Side-chain edits in a minibinder for an Enterococcus BlaI/MecI/CopY regulator

A binder at this site has to cover a largely helical surface where aromatic rings and leucines lie beside lysines and small polar groups, so it must bury hydrophobic side chains without stranding charges. The target was a BlaI/MecI/CopY family transcriptional regulator from Enterococcus, possibly a single domain of it.

Target sequence: MLELTKSEYQILTYLFKFDQALTKTELVERVPDLNSNTTALVLASLLKKGYLEVNKVKYSRTVLARAYTPSISLVEFLKDHFGEKAIQKLIAYTINSIEDNERLDQFIQLIKERKRNIKTN

Starting minibinder, 92 residues: DEDEDEEEGEGGLVMAAFLKVGVLHIPVARNLVQQVMPDFDFAEYAKASPDTPLGKLMDRAVLKSFRMLAAGDSVEEMRASVRRMYAAARAQ

Predicted structure:
Amino acid sequence: MLELTKSEYQILTYLFKFDQALTKTELVERVPDLNSNTTALVLASLLKKGYLEVNKVKYSRTVLARAYTPSISLVEFLKDHFGEKAIQKLIAYTINSIEDNERLDQFIQLIKERKRNIKTN
Amino acid sequence: DEDEDEEEGEGGLVMAAFLKVGVLHIPVARNLVQQVMPDFDFAEYAKASPDTPLGKLMDRAVLKSFRMLAAGDSVEEMRASVRRMYAAARAQ
């Protein structure tokens, strides 16, 4: 994982929070503290670093503009920061807190489905 | 070790904002917070501004829990640390 600046973390966090493809203008409209020119530079940097992708081109006011989404999932980003072992512990704590066998069976079925789907990809 | 009072830097504030999104959206992250702080009000957390005393306390408690998780500390140690944090805030 490439090192991110504080501004890059900030912008990426907002994009995770809003959970939709947003143009720069839409992002700045939702977060008044953001400077439009600085945000443009940060978005370009995140795109170059591979943390964003352009999913859509849509109207922003009167012009077509790129809409950005994170290219990495929130879970992957959490894993990259706190480490794989921390994520494994979160999962273990969650499973160990379950006192209902039916709910545990639901997790078993999810695991079985995932194993069935692992074949070529 | 558990008595160290660490000042929040600018990096800590950014990480607290990130963790808030993670806790509100990722069930396993939410579950850790529930185990460490059984009375934690997630609806209030979602609404709390980081500029208010309550918002700051919740942000710090969540951040501390995840830092302790990454350090290998137990949930019981996390509970004790967070309990002291809330007690210190009330005394203030």

All structures and binding outcomes here were predicted, not measured. Each design was compared with the parent sequence, meaning the best one up to that point, and edited residues always belong to the binder.

The first design put tyrosine in place of Met15, in helix 2, and predicted affinity fell. Methionine had rested against the target's His81 and Phe82, whereas the variant could not be placed with confidence. A rigid ring may have fitted there less easily than a flexible chain.

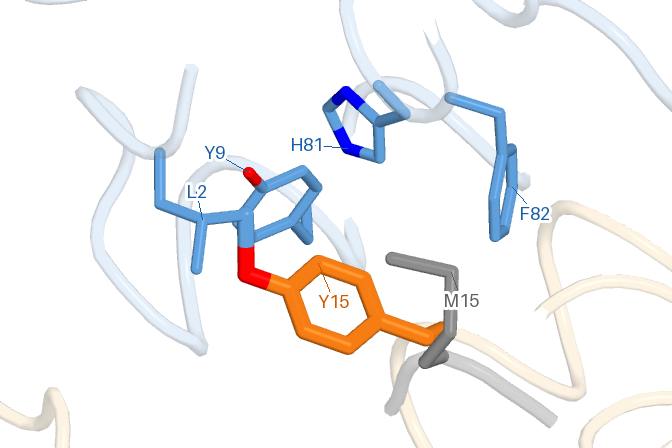
Tyrosine in place of Met15 near target Leu2, Tyr9, His81 and Phe82, with the old side chain gray, the new one orange and target residues blue. These views use one predicted model apiece and draw its polar contacts as dashes; the description keeps to bonds found in a majority of the models.

With methionine in place of Val75, in helix 6, modelled binding was stronger than in the parent sequence. Both side chains lay against target Tyr93, but the longer methionine may have followed the ring more closely. The binder's Phe66 also gained contact with target Leu78. The edit was kept.

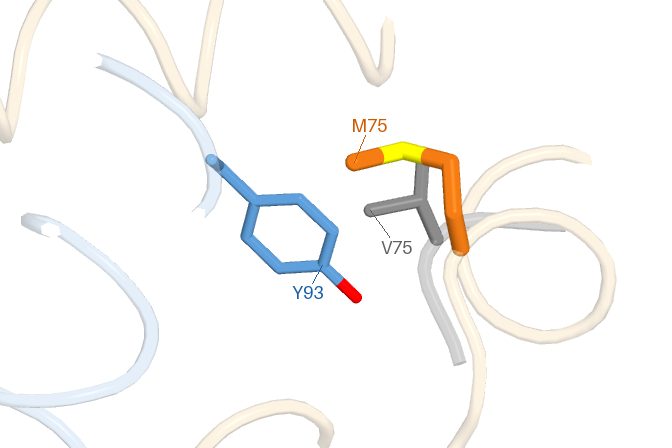
Methionine in place of Val75, beside target Tyr93.

Glutamate in place of Leu13 and leucine in place of Gly22, both in helix 2, were examined together, and predicted binding was greatly enhanced. Neither old residue had touched the target steadily. Glu13 now formed a salt bridge with target Lys6, and Leu22 met target Leu78. The binder's Ala17 also reached Lys6, its Phe18 shifted from target Phe16 and Leu74 to His81 and Phe82, and its Met15 drew back from His81. Charge pairing and hydrophobic burial could each have helped, and both edits were carried forward.

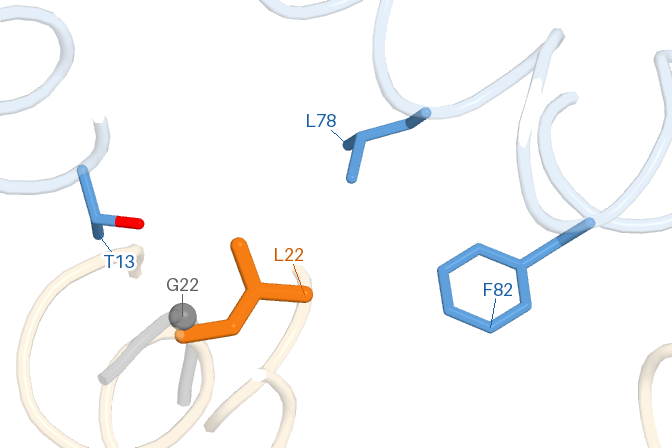
Leucine in place of Gly22 near target Thr13, Leu78 and Phe82, with the old binder laid onto the new pose.

Tyrosine in place of His25, in helix 2, with valine in place of Met75, was predicted to strongly disfavor complex formation. His25 had lain against target Tyr14 and hydrogen-bonded to Lys17, while Met75 had touched target Tyr93 and made a backbone hydrogen bond with it. No reliable complex emerged. Valine had ranked below methionine before, but the tyrosine's share of the loss was not isolated.

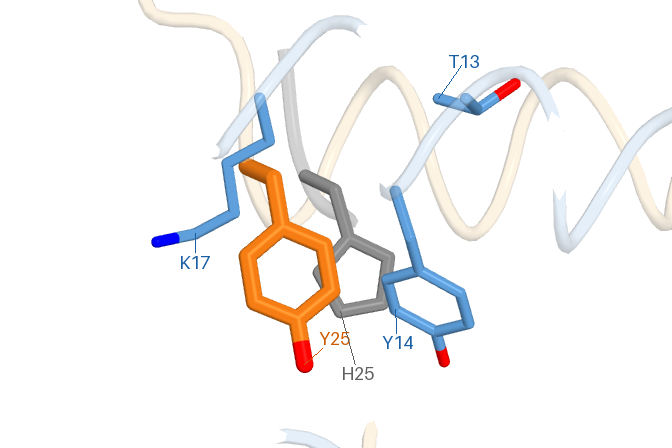
Tyrosine in place of His25, near target Thr13, Tyr14 and Lys17.

When methionine was put in place of Phe18, in helix 2, computed binding weakened sharply. Methionine reached the same target residues as phenylalanine, namely Tyr9, Phe77, His81 and Phe82, so the contacts alone did not explain the loss. A broad, rigid ring probably filled this aromatic cluster better than a thin chain.

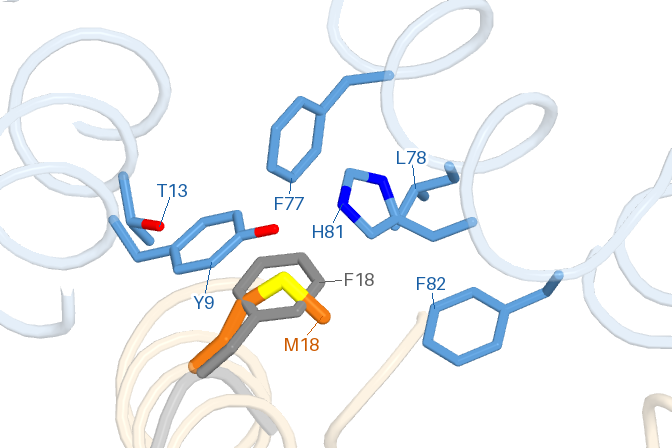
Methionine in place of Phe18, among target Tyr9, Phe77, His81 and Phe82.

The binder was next modified with glutamate in place of Leu69, in helix 5, and tryptophan in place of Asp73, in the following loop, and its predicted affinity fell steeply. Leu69 had leaned on target Ala86 and Lys89, and Asp73 had made a backbone hydrogen bond with that lysine. The variant's position was uncertain. Burying a carboxylate may have been costly even near a lysine, though the bulky tryptophan could also have interfered.

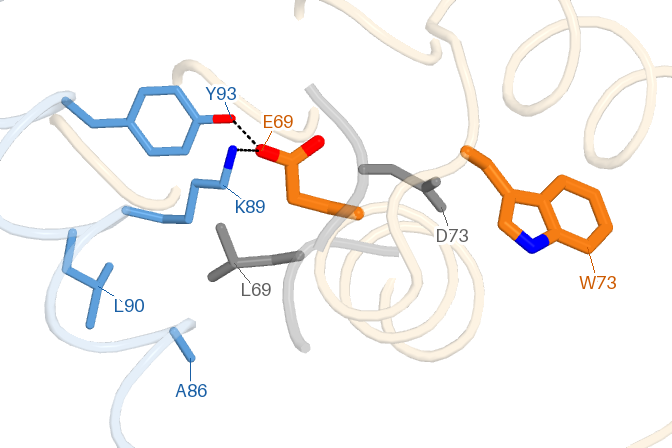
Glutamate in place of Leu69 and tryptophan in place of Asp73, near target Ala86, Lys89, Leu90 and Tyr93.

In the design with serine in place of Val14 and tyrosine in place of Met15, both in helix 2, modelled binding was far weaker than in the parent sequence. Serine kept valine's contact with target Lys6 but lost Tyr9. Tyr15 hydrogen-bonded to target His81, which methionine had only grazed. Target Phe82 gained the binder's Leu22 but lost its Phe18, and the salt bridge from binder Glu13 disappeared. The new hydrogen bond apparently could not repay these losses.

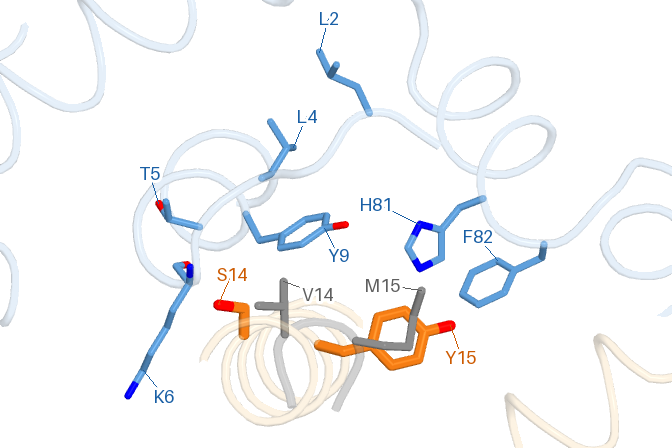
Serine in place of Val14 and tyrosine in place of Met15, near target Lys6, Tyr9, His81 and Phe82.

Tyrosine in place of Phe66 and valine in place of Leu69 were examined in helix 5, and predicted binding was greatly diminished. Phe66 had met target Phe82, and Leu69 target Ala86 and Lys89, but the variant found no convincing fit. A hydroxyl at a hydrophobic contact, the shorter reach of valine, or both may have been responsible.

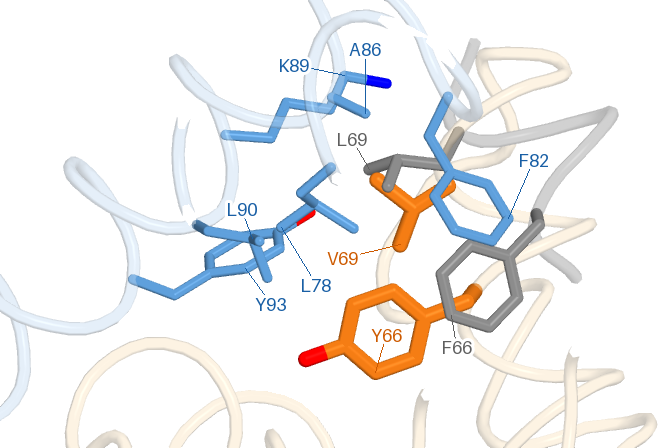
Tyrosine in place of Phe66 and valine in place of Leu69, near target Phe82, Ala86, Lys89 and Leu90.

Isoleucine in place of both Met15 and Leu32, the latter in helix 3, was expected to disfavor complex formation heavily. Met15 had just brushed target His81, and Leu32 had sat against target Tyr93. No dependable arrangement was found. Isoleucine branches close to the backbone, which may have disturbed the packing of either helix.

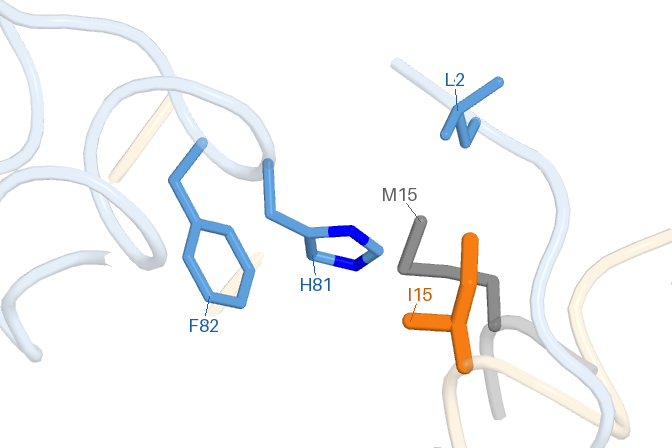
Isoleucine in place of Met15, near target Leu2, His81 and Phe82.

When tyrosine was put in place of Val28, in helix 3, the predicted hold on the target weakened greatly. Valine had nestled against target Leu90 and Thr94, and the variant could not be placed reliably. The space probably suited a compact side chain and had no room for a phenol ring.

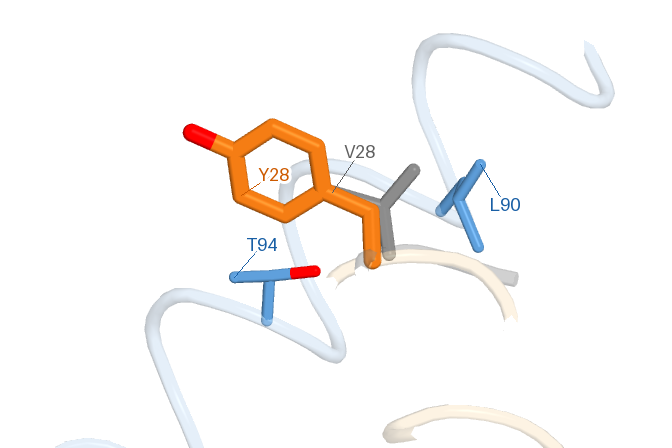
Tyrosine in place of Val28, beside target Leu90 and Thr94.

Another design put isoleucine in place of Phe18, and computed affinity dropped sharply. The ring had engaged target Tyr9, Phe77, His81 and Phe82, and without it no trustworthy complex appeared. Together with the methionine result, this suggested that hydrophobicity alone could not replace an aromatic shape here.

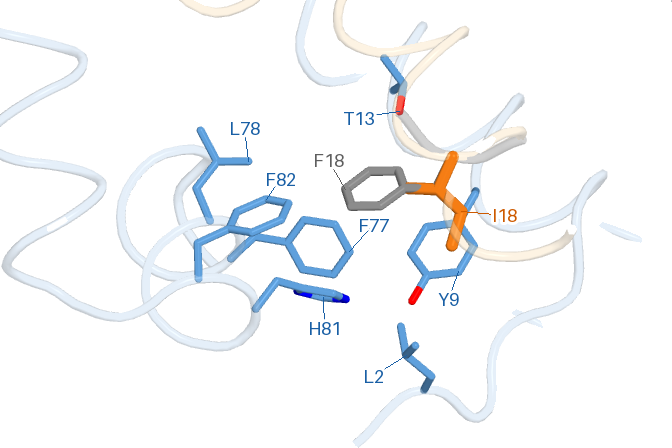
Isoleucine in place of Phe18 near target Tyr9, Phe77, His81 and Phe82, with the variant laid onto the earlier design's pose.

With aspartate in place of Glu7, in helix 1, and glutamine in place of Asp73, predicted binding was stronger than in the parent sequence. Position 7 had no steady target contact in either form, and position 73 kept its backbone hydrogen bond with target Lys89. The contacts therefore left the gain unexplained. Both edits were carried forward.

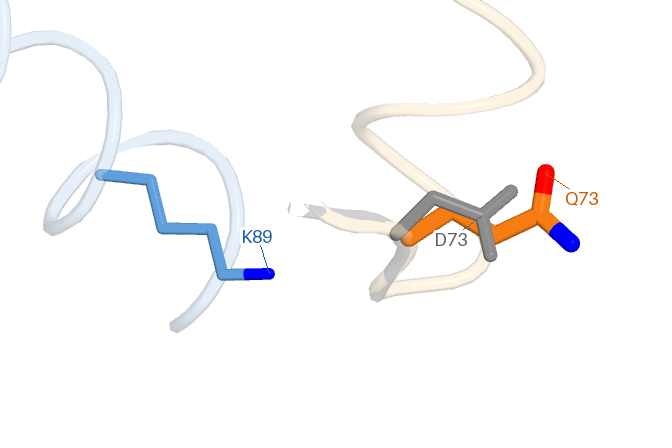
Glutamine in place of Asp73, beside target Lys89.

Tyrosine in place of Glu13 was examined with tryptophan in place of Met75, and modelled binding was much diminished. Glu13 had paired with target Lys6 and Met75 had lain on target Tyr93, while the variant's placement was unresolved. Neutral tyrosine cannot supply a salt bridge, and tryptophan may have been too bulky, but the effects were not separated.

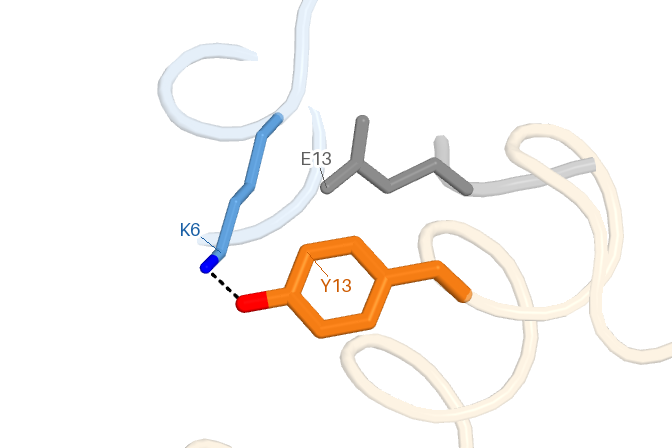
Tyrosine in place of Glu13, beside target Lys6.

Phenylalanine in place of Met15, with tryptophan in place of Phe66, was predicted to disfavor the complex strongly. In the parent sequence, Met15 touched target Leu2 and Phe66 touched target Phe82. The variant had no well-defined binding mode, perhaps because one or both larger side chains crowded the interface.

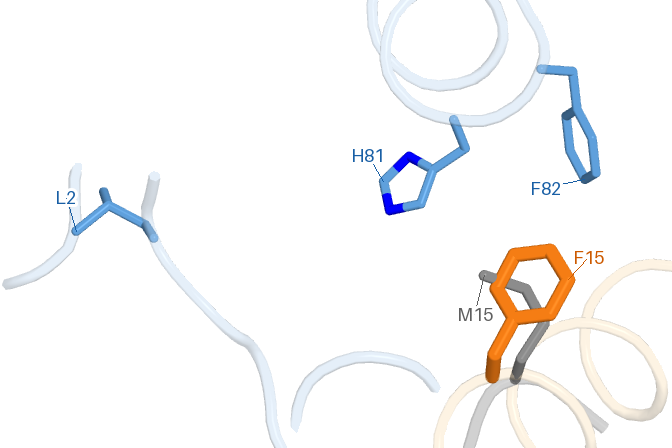
Phenylalanine in place of Met15, near target Leu2, His81 and Phe82.

When histidine was put in place of Val21, in helix 2, and tyrosine in place of Ile26, in the next loop, computed binding weakened greatly. Position 21 kept target Thr13 but lost Gln10, and position 26 kept target Leu74 but lost Thr13 and Lys17. The binder's Phe18 traded target His81 for Leu78, while its Met15 and Leu69 gained target His81 and Tyr93, respectively. The new rings, taken together, seemed to fit less closely than the branched aliphatic pair.

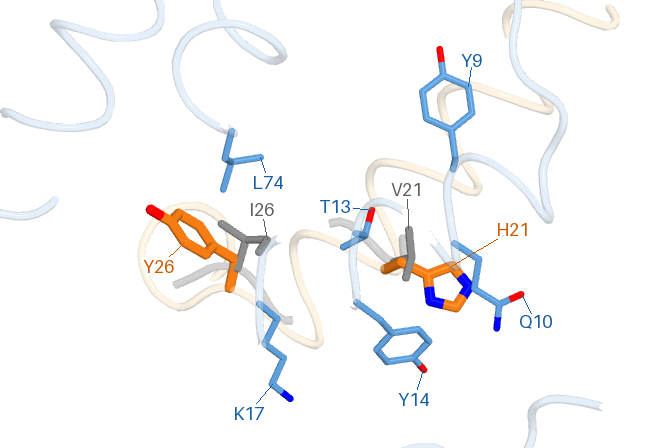
Histidine in place of Val21 and tyrosine in place of Ile26, near target Gln10, Thr13, Lys17 and Leu74.

The binder was modified with isoleucine in place of Phe18 and methionine in place of Asn31, in helix 3, and its predicted affinity fell steeply. Phe18 had occupied the aromatic cluster, and Asn31 had hydrogen-bonded to target Ser97, a role that methionine fills poorly. No credible complex emerged. Isoleucine alone had already caused a large loss, so the effect of the methionine remained unknown.

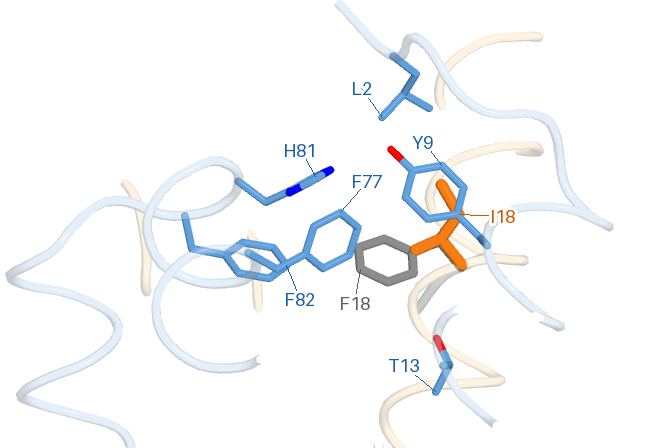
Isoleucine in place of Phe18 near target Tyr9, Phe77, His81 and Phe82, with the variant overlaid on the earlier design's pose.

The best design overall carried Asp7, Glu13, Leu22, Gln73 and Met75. It was predicted to bind far better than the start, with a confidently modelled interface.

Final sequence: DEDEDEDEGEGGEVMAAFLKVLVLHIPVARNLVQQVMPDFDFAEYAKASPDTPLGKLMDRAVLKSFRMLAAGQSMEEMRASVRRMYAAARAQ

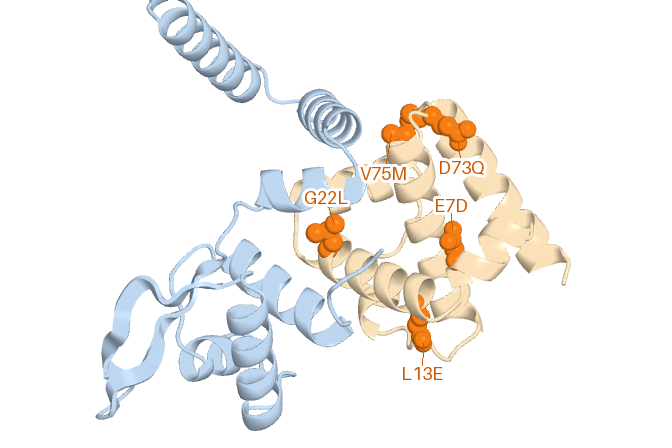
The whole final complex, with the target pale blue, the binder pale orange and side chains that differ from the start as orange spheres.

The predictions favored an interface built largely on binder helix 2, with phenylalanine at position 18 among target Tyr9, Phe77, His81 and Phe82. They also favored, as a pair, glutamate at 13 opposite target Lys6 and leucine at 22 against target Leu78. Elsewhere they preferred compact valine at 28 by target Thr94 and flexible methionine at 75 on target Tyr93. Evidence from combined edits alone supported keeping the binder's aliphatic Val14, Val21, Ile26, Leu32 and Leu69, its aromatic Phe66, and its hydrogen-bonding His25 and Asn31. The clearest things to avoid were losing the ring at 18 and adding tyrosine at 15 or 28, and every design that introduced a new aromatic side chain was predicted to bind less well.